Side-chain swaps in a nanobody against a PqqD family chaperone

A tyrosine on a strand, with a second tyrosine beside it, marked the site studied on the PqqD family peptide modification chaperone from Salinibacter. The structures and outcomes described here were computed for the binding interface, and none was measured.

The target sequence was: MDQIPKDTPLIAASSAISTDLEGEAVILDTDASEYYGLNEVGTRIWTLLEEPRTFEELVSALLEEYDVDRDQCEEDVSKLLRQMMEKDLLNVRPNAPKSDK

The starting nanobody, numbered sequentially along its chain, was: QVQLVESGGGSVQPGESLRLSCQASGRTSGIVQTAWYRQAPGKQRELVARIRSDGITDYGDSAWGRFTISRDNTRNTVYLQMTSLNVEDTAVYYCNGITVNMGFFSESEDYWGRGTQVTVSS

Predicted structure:
């Protein structure tokens, strides 16, 4: 089980497109023909990942936008990133090799 | 849970038209795509048409130009209008629905109707 690469920027995979349904996003992975649903906070994280972002950049952005505890924010972001990576919805920044699976 | 019920199947002669209906019930607010598939005897199930919740449609090769998928949101019903039917269109037609729940991160689920028979014979 691989840990999130917290010092390496992540970006949304180009094969994944999304649409807004009343402030919440639905992701379509066009390669896998799979749909995923995101609530408001998950949607914000997904939107931030339209550009390369590190774990700390994501946490910092959310702490500025939401009144939440840092420990809880880190836990939620880490969980979401792991789920997205397991579904191949994220790529690492170019020149950062993936760890062996 | 979502239930999908197909109707409108039957026997017709070549060249005639038929409209299939797929009515959704249950927790329908999470449906992001509805599709029609068909399976003829001895063949694999194949996509006929699909319509996304944003209205975008896509058609399988066998349906292009002859069939039209549409949706009536007030009735939670998706239609397949079939024209210029021929013997090769004989199959069981299945409605498929894809749902997502809006949680922090939620995977989609597939639902299938039991199918409706379409028979085209002279």
């Amino acid at each position: 089980m691989d840990q999130i690469p917290k010092d390496t920027p992540l970006i949304a995979a180009s094969s994944a497109i999304s649409t807004d349904l009343e402030g919440e996003a639905v992701i379509l992975d066009t390669d896998a023909s799979e749909y995923y649903g995101l609530n408001e906070v998950g949607t914000r994280i997904w939107t931030l990942l339209e550009e390369p972002r590190t774990f700390e950049e994501l946490v910092s952005a959310l702490l500025e936008e939401y009144d939440v505890d840092r420990d809880q924010c880190e836990e939620d972001v880490s969980k979401l990133l792991r789920q997205m990576m397991e579904k191949d919805l994220l790529n690492v920044r170019p020149n950062a090799p993936k760890s062996d699976k | 849970q979502v239930q999908l019920v197909e109707s409108g199947g039957g026997s017709v002669q070549p060249g005639e038209s038929l409209r299939l209906s797929c009515q959704a019930s249950g927790r329908t607010s999470g449906i992001v795509q509805t599709a029609w598939y068909r399976q003829a005897p001895g063949k694999q199930r194949e996509l006929v048409a699909r319509i996304r919740s944003d209205g975008i449609t896509d058609y399988g090769d066998s349906a292009w130009g002859r069939f039209t998928i549409s949706r009536d949101n007030t009735r939670n019903t998706v239609y397949l209008q079939m024209t210029s039917l021929n013997v090769e269109d004989t199959a069981v037609y299945y409605c498929n629905g894809i749902t997502v729940n809006m949680g922090f991160f939620s995977e989609s689920e597939d639902y299938w109707g039991r199918g409706t028979q379409v028979t085209v014979s002279s």

The first trial made the swap V100L in the binder's CDR3. The starting design had no reliable pose, so none of its residues had assignable contacts. Binding was predicted to worsen. The larger aliphatic side chain left the pose uncertain, and the start remained the running best.

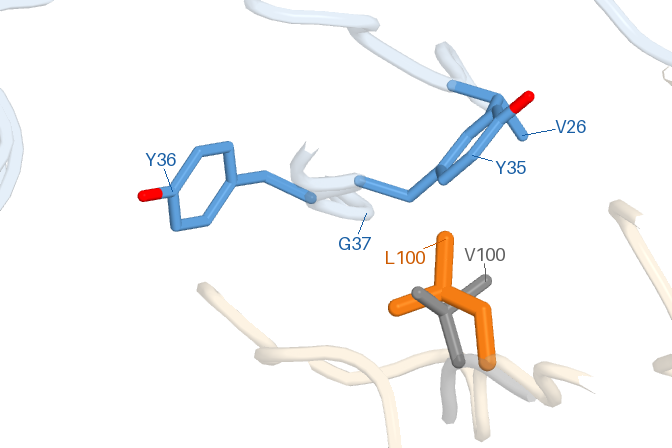
V100L near target V26, Y35, Y36 and G37, with the old side chain gray, the new one orange and target residues blue. The close-ups each come from a single predicted structure, whose polar contacts are dashed; some don't hold up in repeat predictions, and the text doesn't count them.

The second trial, S106L, replaced a small CDR3 hydroxyl side chain with a hydrophobic one. The swap was judged detrimental to modelled binding, with no dependable pose to show why.

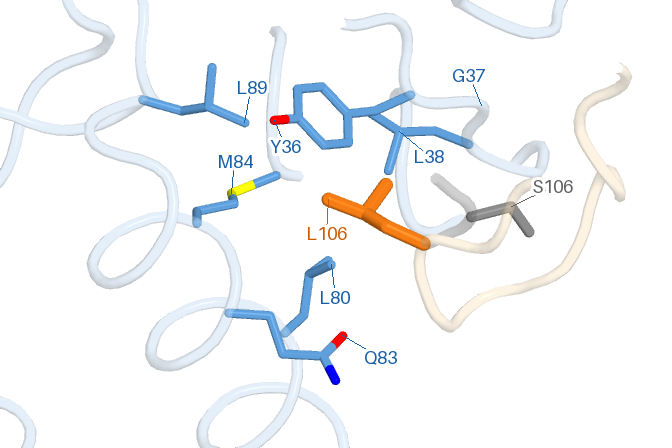
S106L near target Y36, G37 and L38.

The third trial, F104Y/S106Y, placed two tyrosines in CDR3. The variant was expected to hold the target more loosely than the running best. Its pose was unresolved, and neither swap could be singled out.

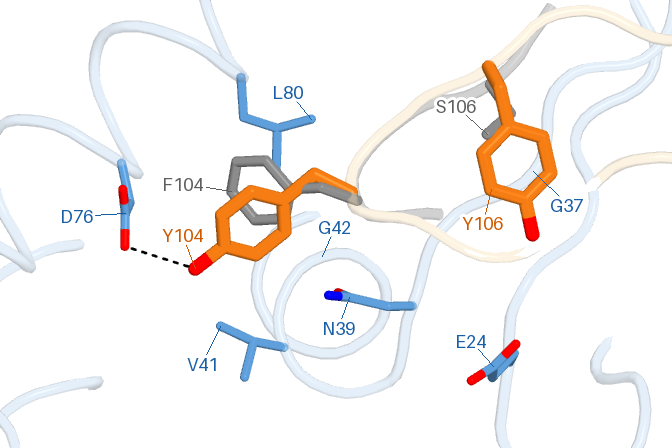
F104Y/S106Y near target G37, N39, D76 and L80.

The fourth trial, N101P/F104I, constrained the CDR3 backbone and removed an aromatic ring. The pair gave a worse predicted binder, again without a trustworthy pose.

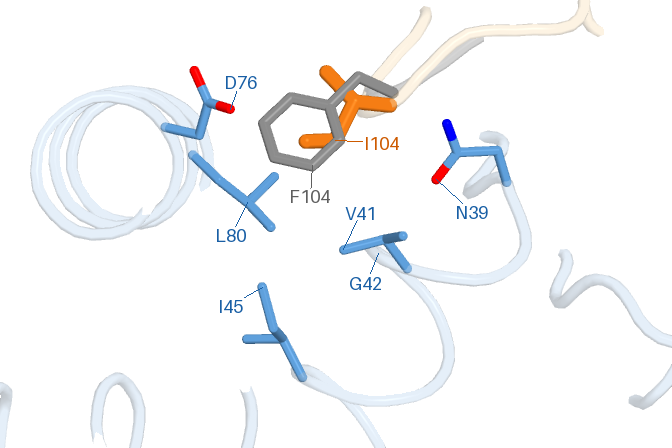
F104I near target N39, V41, D76 and L80.

The fifth trial, S108N, exchanged a CDR3 hydroxyl for an amide. The prediction was likely worse binding, and the uncertain structure offered no explanation.

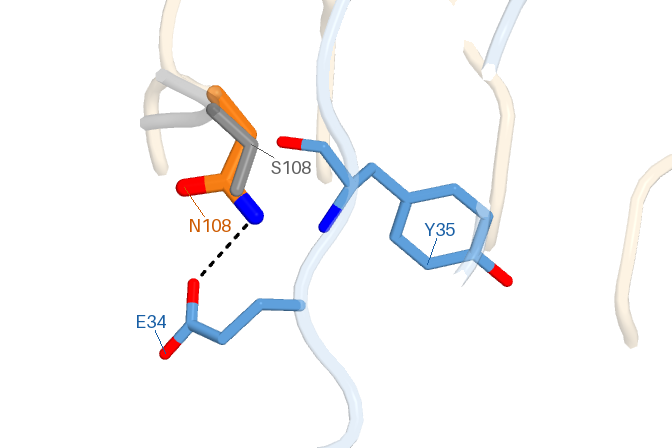
S108N near target E34 and Y35.

The sixth trial, I98G, removed a branched side chain near the base of CDR3. So edited, the binder was expected to bind less strongly, and it still lacked a settled position on the target.

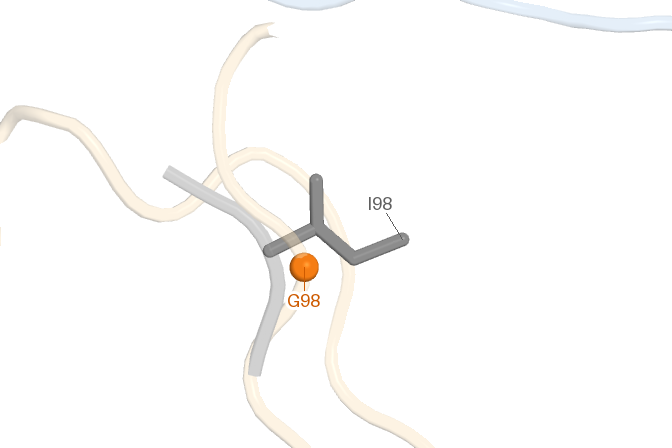
I98G, with the old binder laid onto the new pose and no target residue close enough to draw.

The seventh trial, V100L/F104W, enlarged two hydrophobic CDR3 residues. Predicted binding worsened and no reliable pose emerged, so the starting design still stood.

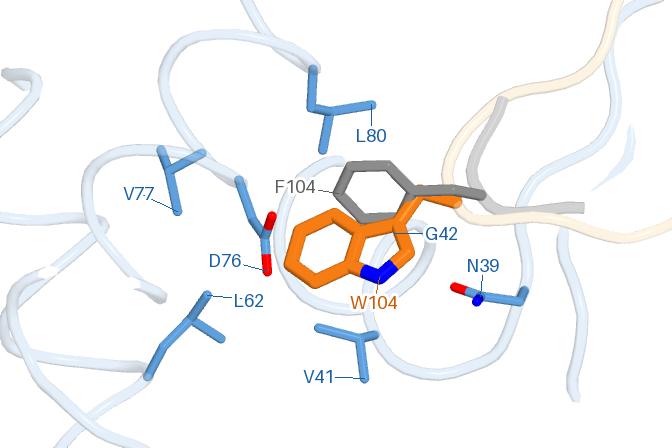
F104W near target N39, V41, D76 and L80.

The eighth trial, M102R, put a positive charge in place of a CDR3 methionine that had no assignable contacts. The swap proved beneficial in the prediction and became the running best. A credible pose appeared, with R102 just grazing target E24. Attraction to the acidic E22 and E24 region may have helped orient the loop, although so light a contact was thin evidence.

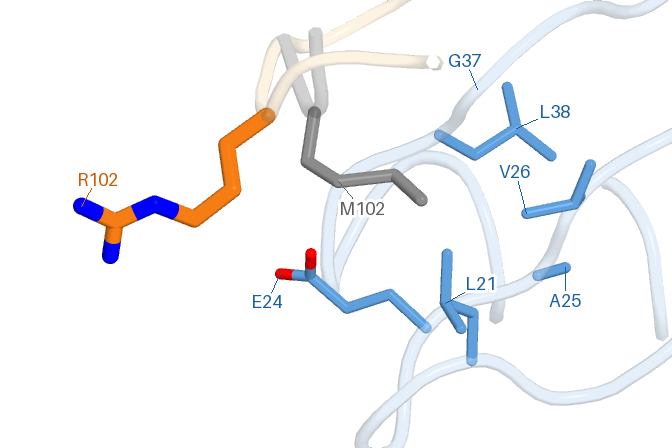
M102R near target L21, E24 and V26.

The ninth trial was V100Y/F104W. In CDR3, V100 had rested against target V26, Y35 and Y36, and F104 against N39, V41, G42, D76 and L80. The variant was predicted to hold on far more loosely than the running best, and the pose became unreliable. Larger rings may have crowded these occupied surfaces, but the two effects could not be separated.

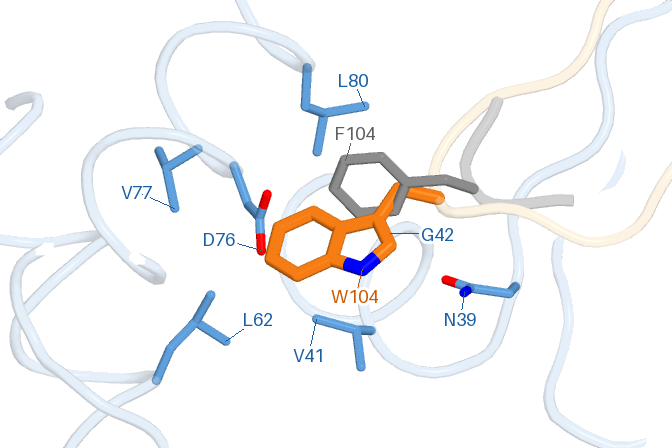
F104W near target V41, G42, D76 and L80.

The tenth trial made the swap Q33E in CDR1, where the glutamine had packed against target Y35 and hydrogen-bonded to it. The result was a better predicted binder, and the swap was kept. E33 made the same contacts, which therefore did not explain the gain. A carboxylate may simply have been a better acceptor for the tyrosine hydroxyl.

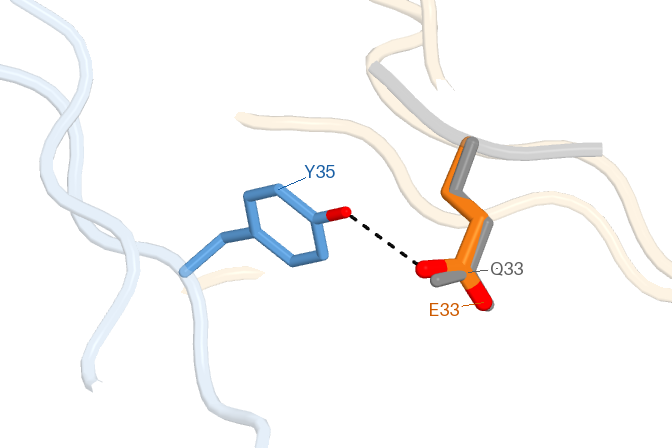
Q33E beside target Y35.

The eleventh trial, G30R/S53L, changed a CDR1 glycine and a CDR2 serine, neither of which had touched the target consistently. Better binding was predicted, and both swaps were carried forward. R30 formed a salt bridge with target E22, and both R30 and L53 packed against L21. Elsewhere, binder S106 gained a hydrogen bond to the backbone of G37, while S108 lost one to the backbone of Y35. Covering a leucine and pairing a nearby charge plausibly helped, though neither swap was tested alone.

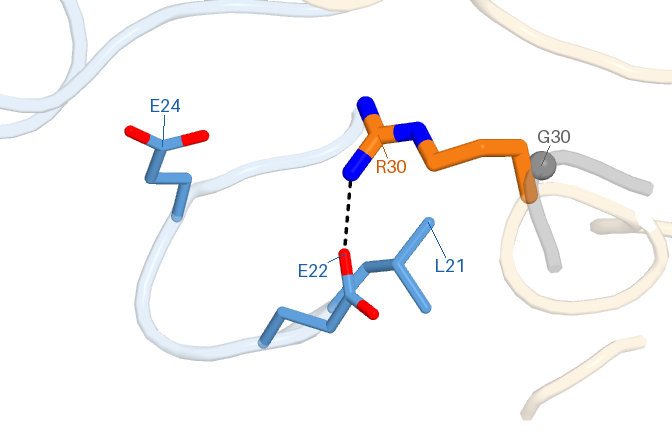
G30R near target L21, E22 and E24.

The twelfth trial was F105V/S106W in CDR3. F105 had lain among target Y36, L38, L80, Q83, M84, K87 and L89, and S106 had hydrogen-bonded to the backbone of G37. With these swaps, the binder was expected to bind far less strongly, and no dependable pose remained. The valine may have underfilled the pocket, while tryptophan may have disturbed the pairing with the strand.

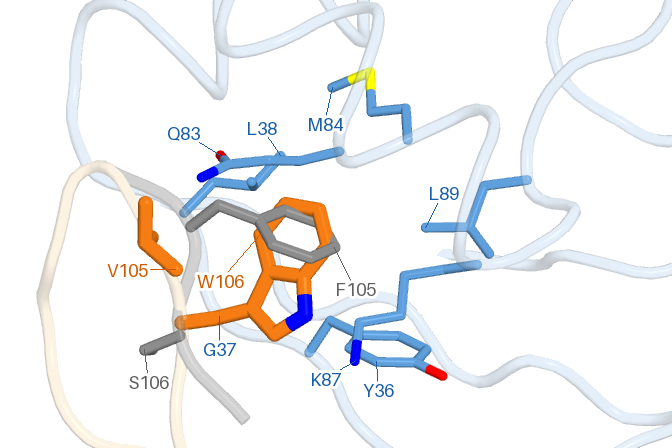
F105V/S106W near target Y36, G37, M84 and L89.

The thirteenth trial made F105V alone, removing the same ring from that largely hydrophobic pocket between strand and helix. Predicted binding worsened sharply. V105 reached only target Q83, and new packing of binder R102 against E24 did not compensate. Valine was apparently too short to fill the pocket, a loss sufficient for a large decline even with S106 intact.

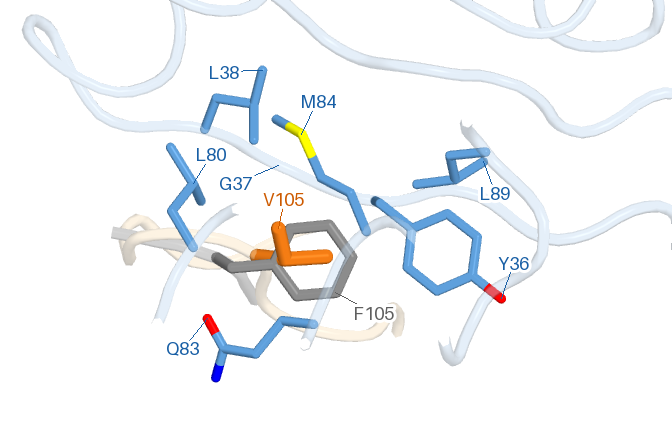
F105V near target Y36, L80, Q83 and M84.

The fourteenth trial was S29A/V100H. S29 in CDR1 had only brushed target L21 and E22, whereas V100 had packed against V26, Y35, Y36 and G37. The computed effect was strongly detrimental, and the pose was no longer credible. A larger, polar ring at the more engaged position was the likelier cause, although it was not isolated.

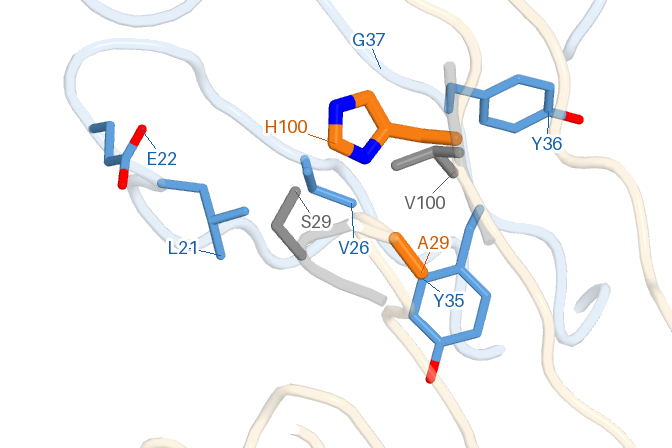
S29A/V100H near target L21, E22, V26 and Y35.

The fifteenth trial, V100S/S108D, changed the same valine along with a CDR3 serine that had packed on target Y35 and paired with it backbone to backbone. The modelled hold on the target was far looser than that of the running best, with no reliable pose. Serine may have given up hydrophobic packing, or aspartate may have been repelled by target E34.

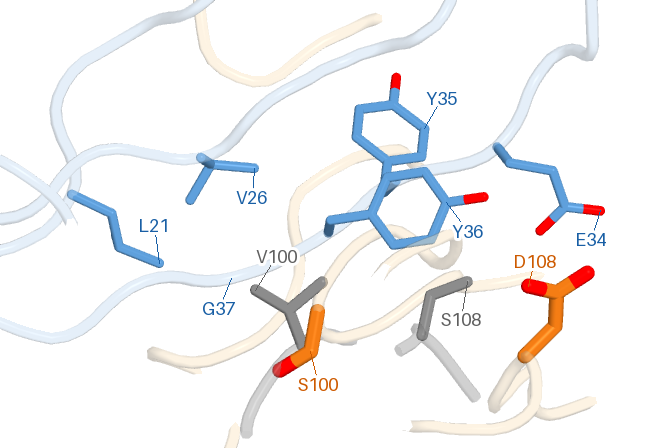
V100S/S108D near target V26, E34 and Y35, with the variant laid onto the earlier design's pose.

The sixteenth trial was N101P/F104Y in CDR3. N101 had scarcely met target G37, and F104 had packed against N39, G42, D76 and L80. The pair gave a better predicted binder and was retained. Y104 kept those neighbours, added V41 and hydrogen-bonded to the backbone of D76, while P101 made no consistent contact. Binder V100 drew away from V26 and Y35, and F105 from L38. The new hydroxyl may have anchored the ring, and proline may have stiffened the loop, but credit could not be divided. Each swap had fared worse earlier, with a different partner and in a binder without a settled pose.

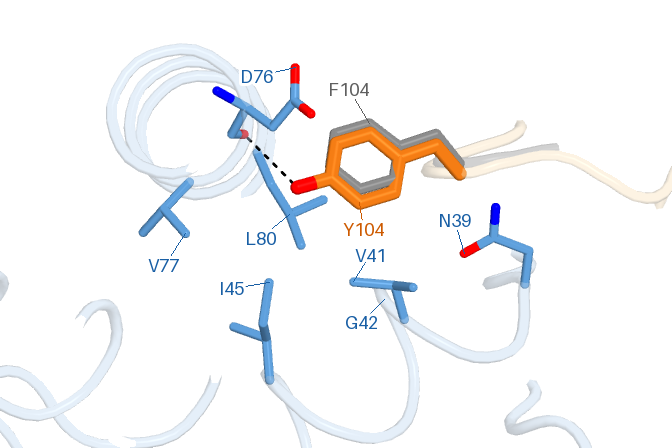
F104Y near target N39, V41, D76 and L80.

The best design overall carried G30R/Q33E/S53L/N101P/M102R/F104Y. It had a confidently modelled interface and was predicted to bind far better than the start.

Its sequence was: QVQLVESGGGSVQPGESLRLSCQASGRTSRIVETAWYRQAPGKQRELVARIRLDGITDYGDSAWGRFTISRDNTRNTVYLQMTSLNVEDTAVYYCNGITVPRGYFSESEDYWGRGTQVTVSS

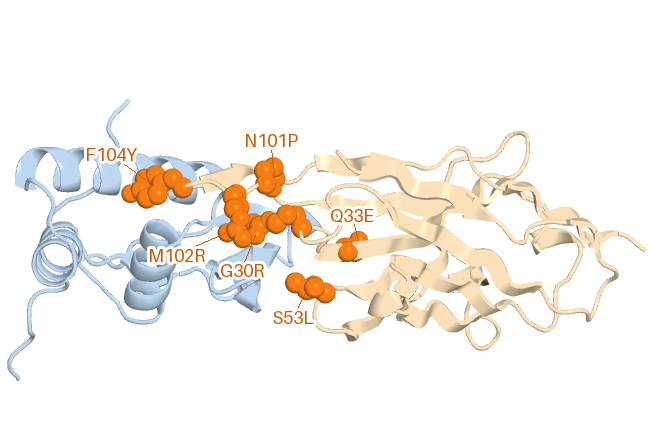
The final complex, with the target pale blue, the binder pale orange and side chains that differ from the start as orange spheres.

Taken together, the predictions favored two adjacent aromatic residues in CDR3: phenylalanine at 105 in the pocket formed by target Y36, L80, M84 and L89, and tyrosine at 104 reaching the backbone of D76. Around them, binder G103, S106 and S108 paired backbone to backbone with target N39, G37 and Y35. Target Y35 also took a hydrogen bond from binder E33 and packing from V32 and I98. The favored charges complemented the target, with arginines at 30 and 102 facing the acidic E22 and E24 region and E107 facing K87, while a leucine at 53 covered target L21.

The clearest change to avoid was shrinking F105. Replacing V100 with larger or more polar residues, adding bulk at 106, replacing S108 and placing tryptophan at 104 were also disfavored, although that evidence came from combined swaps or uncertain poses.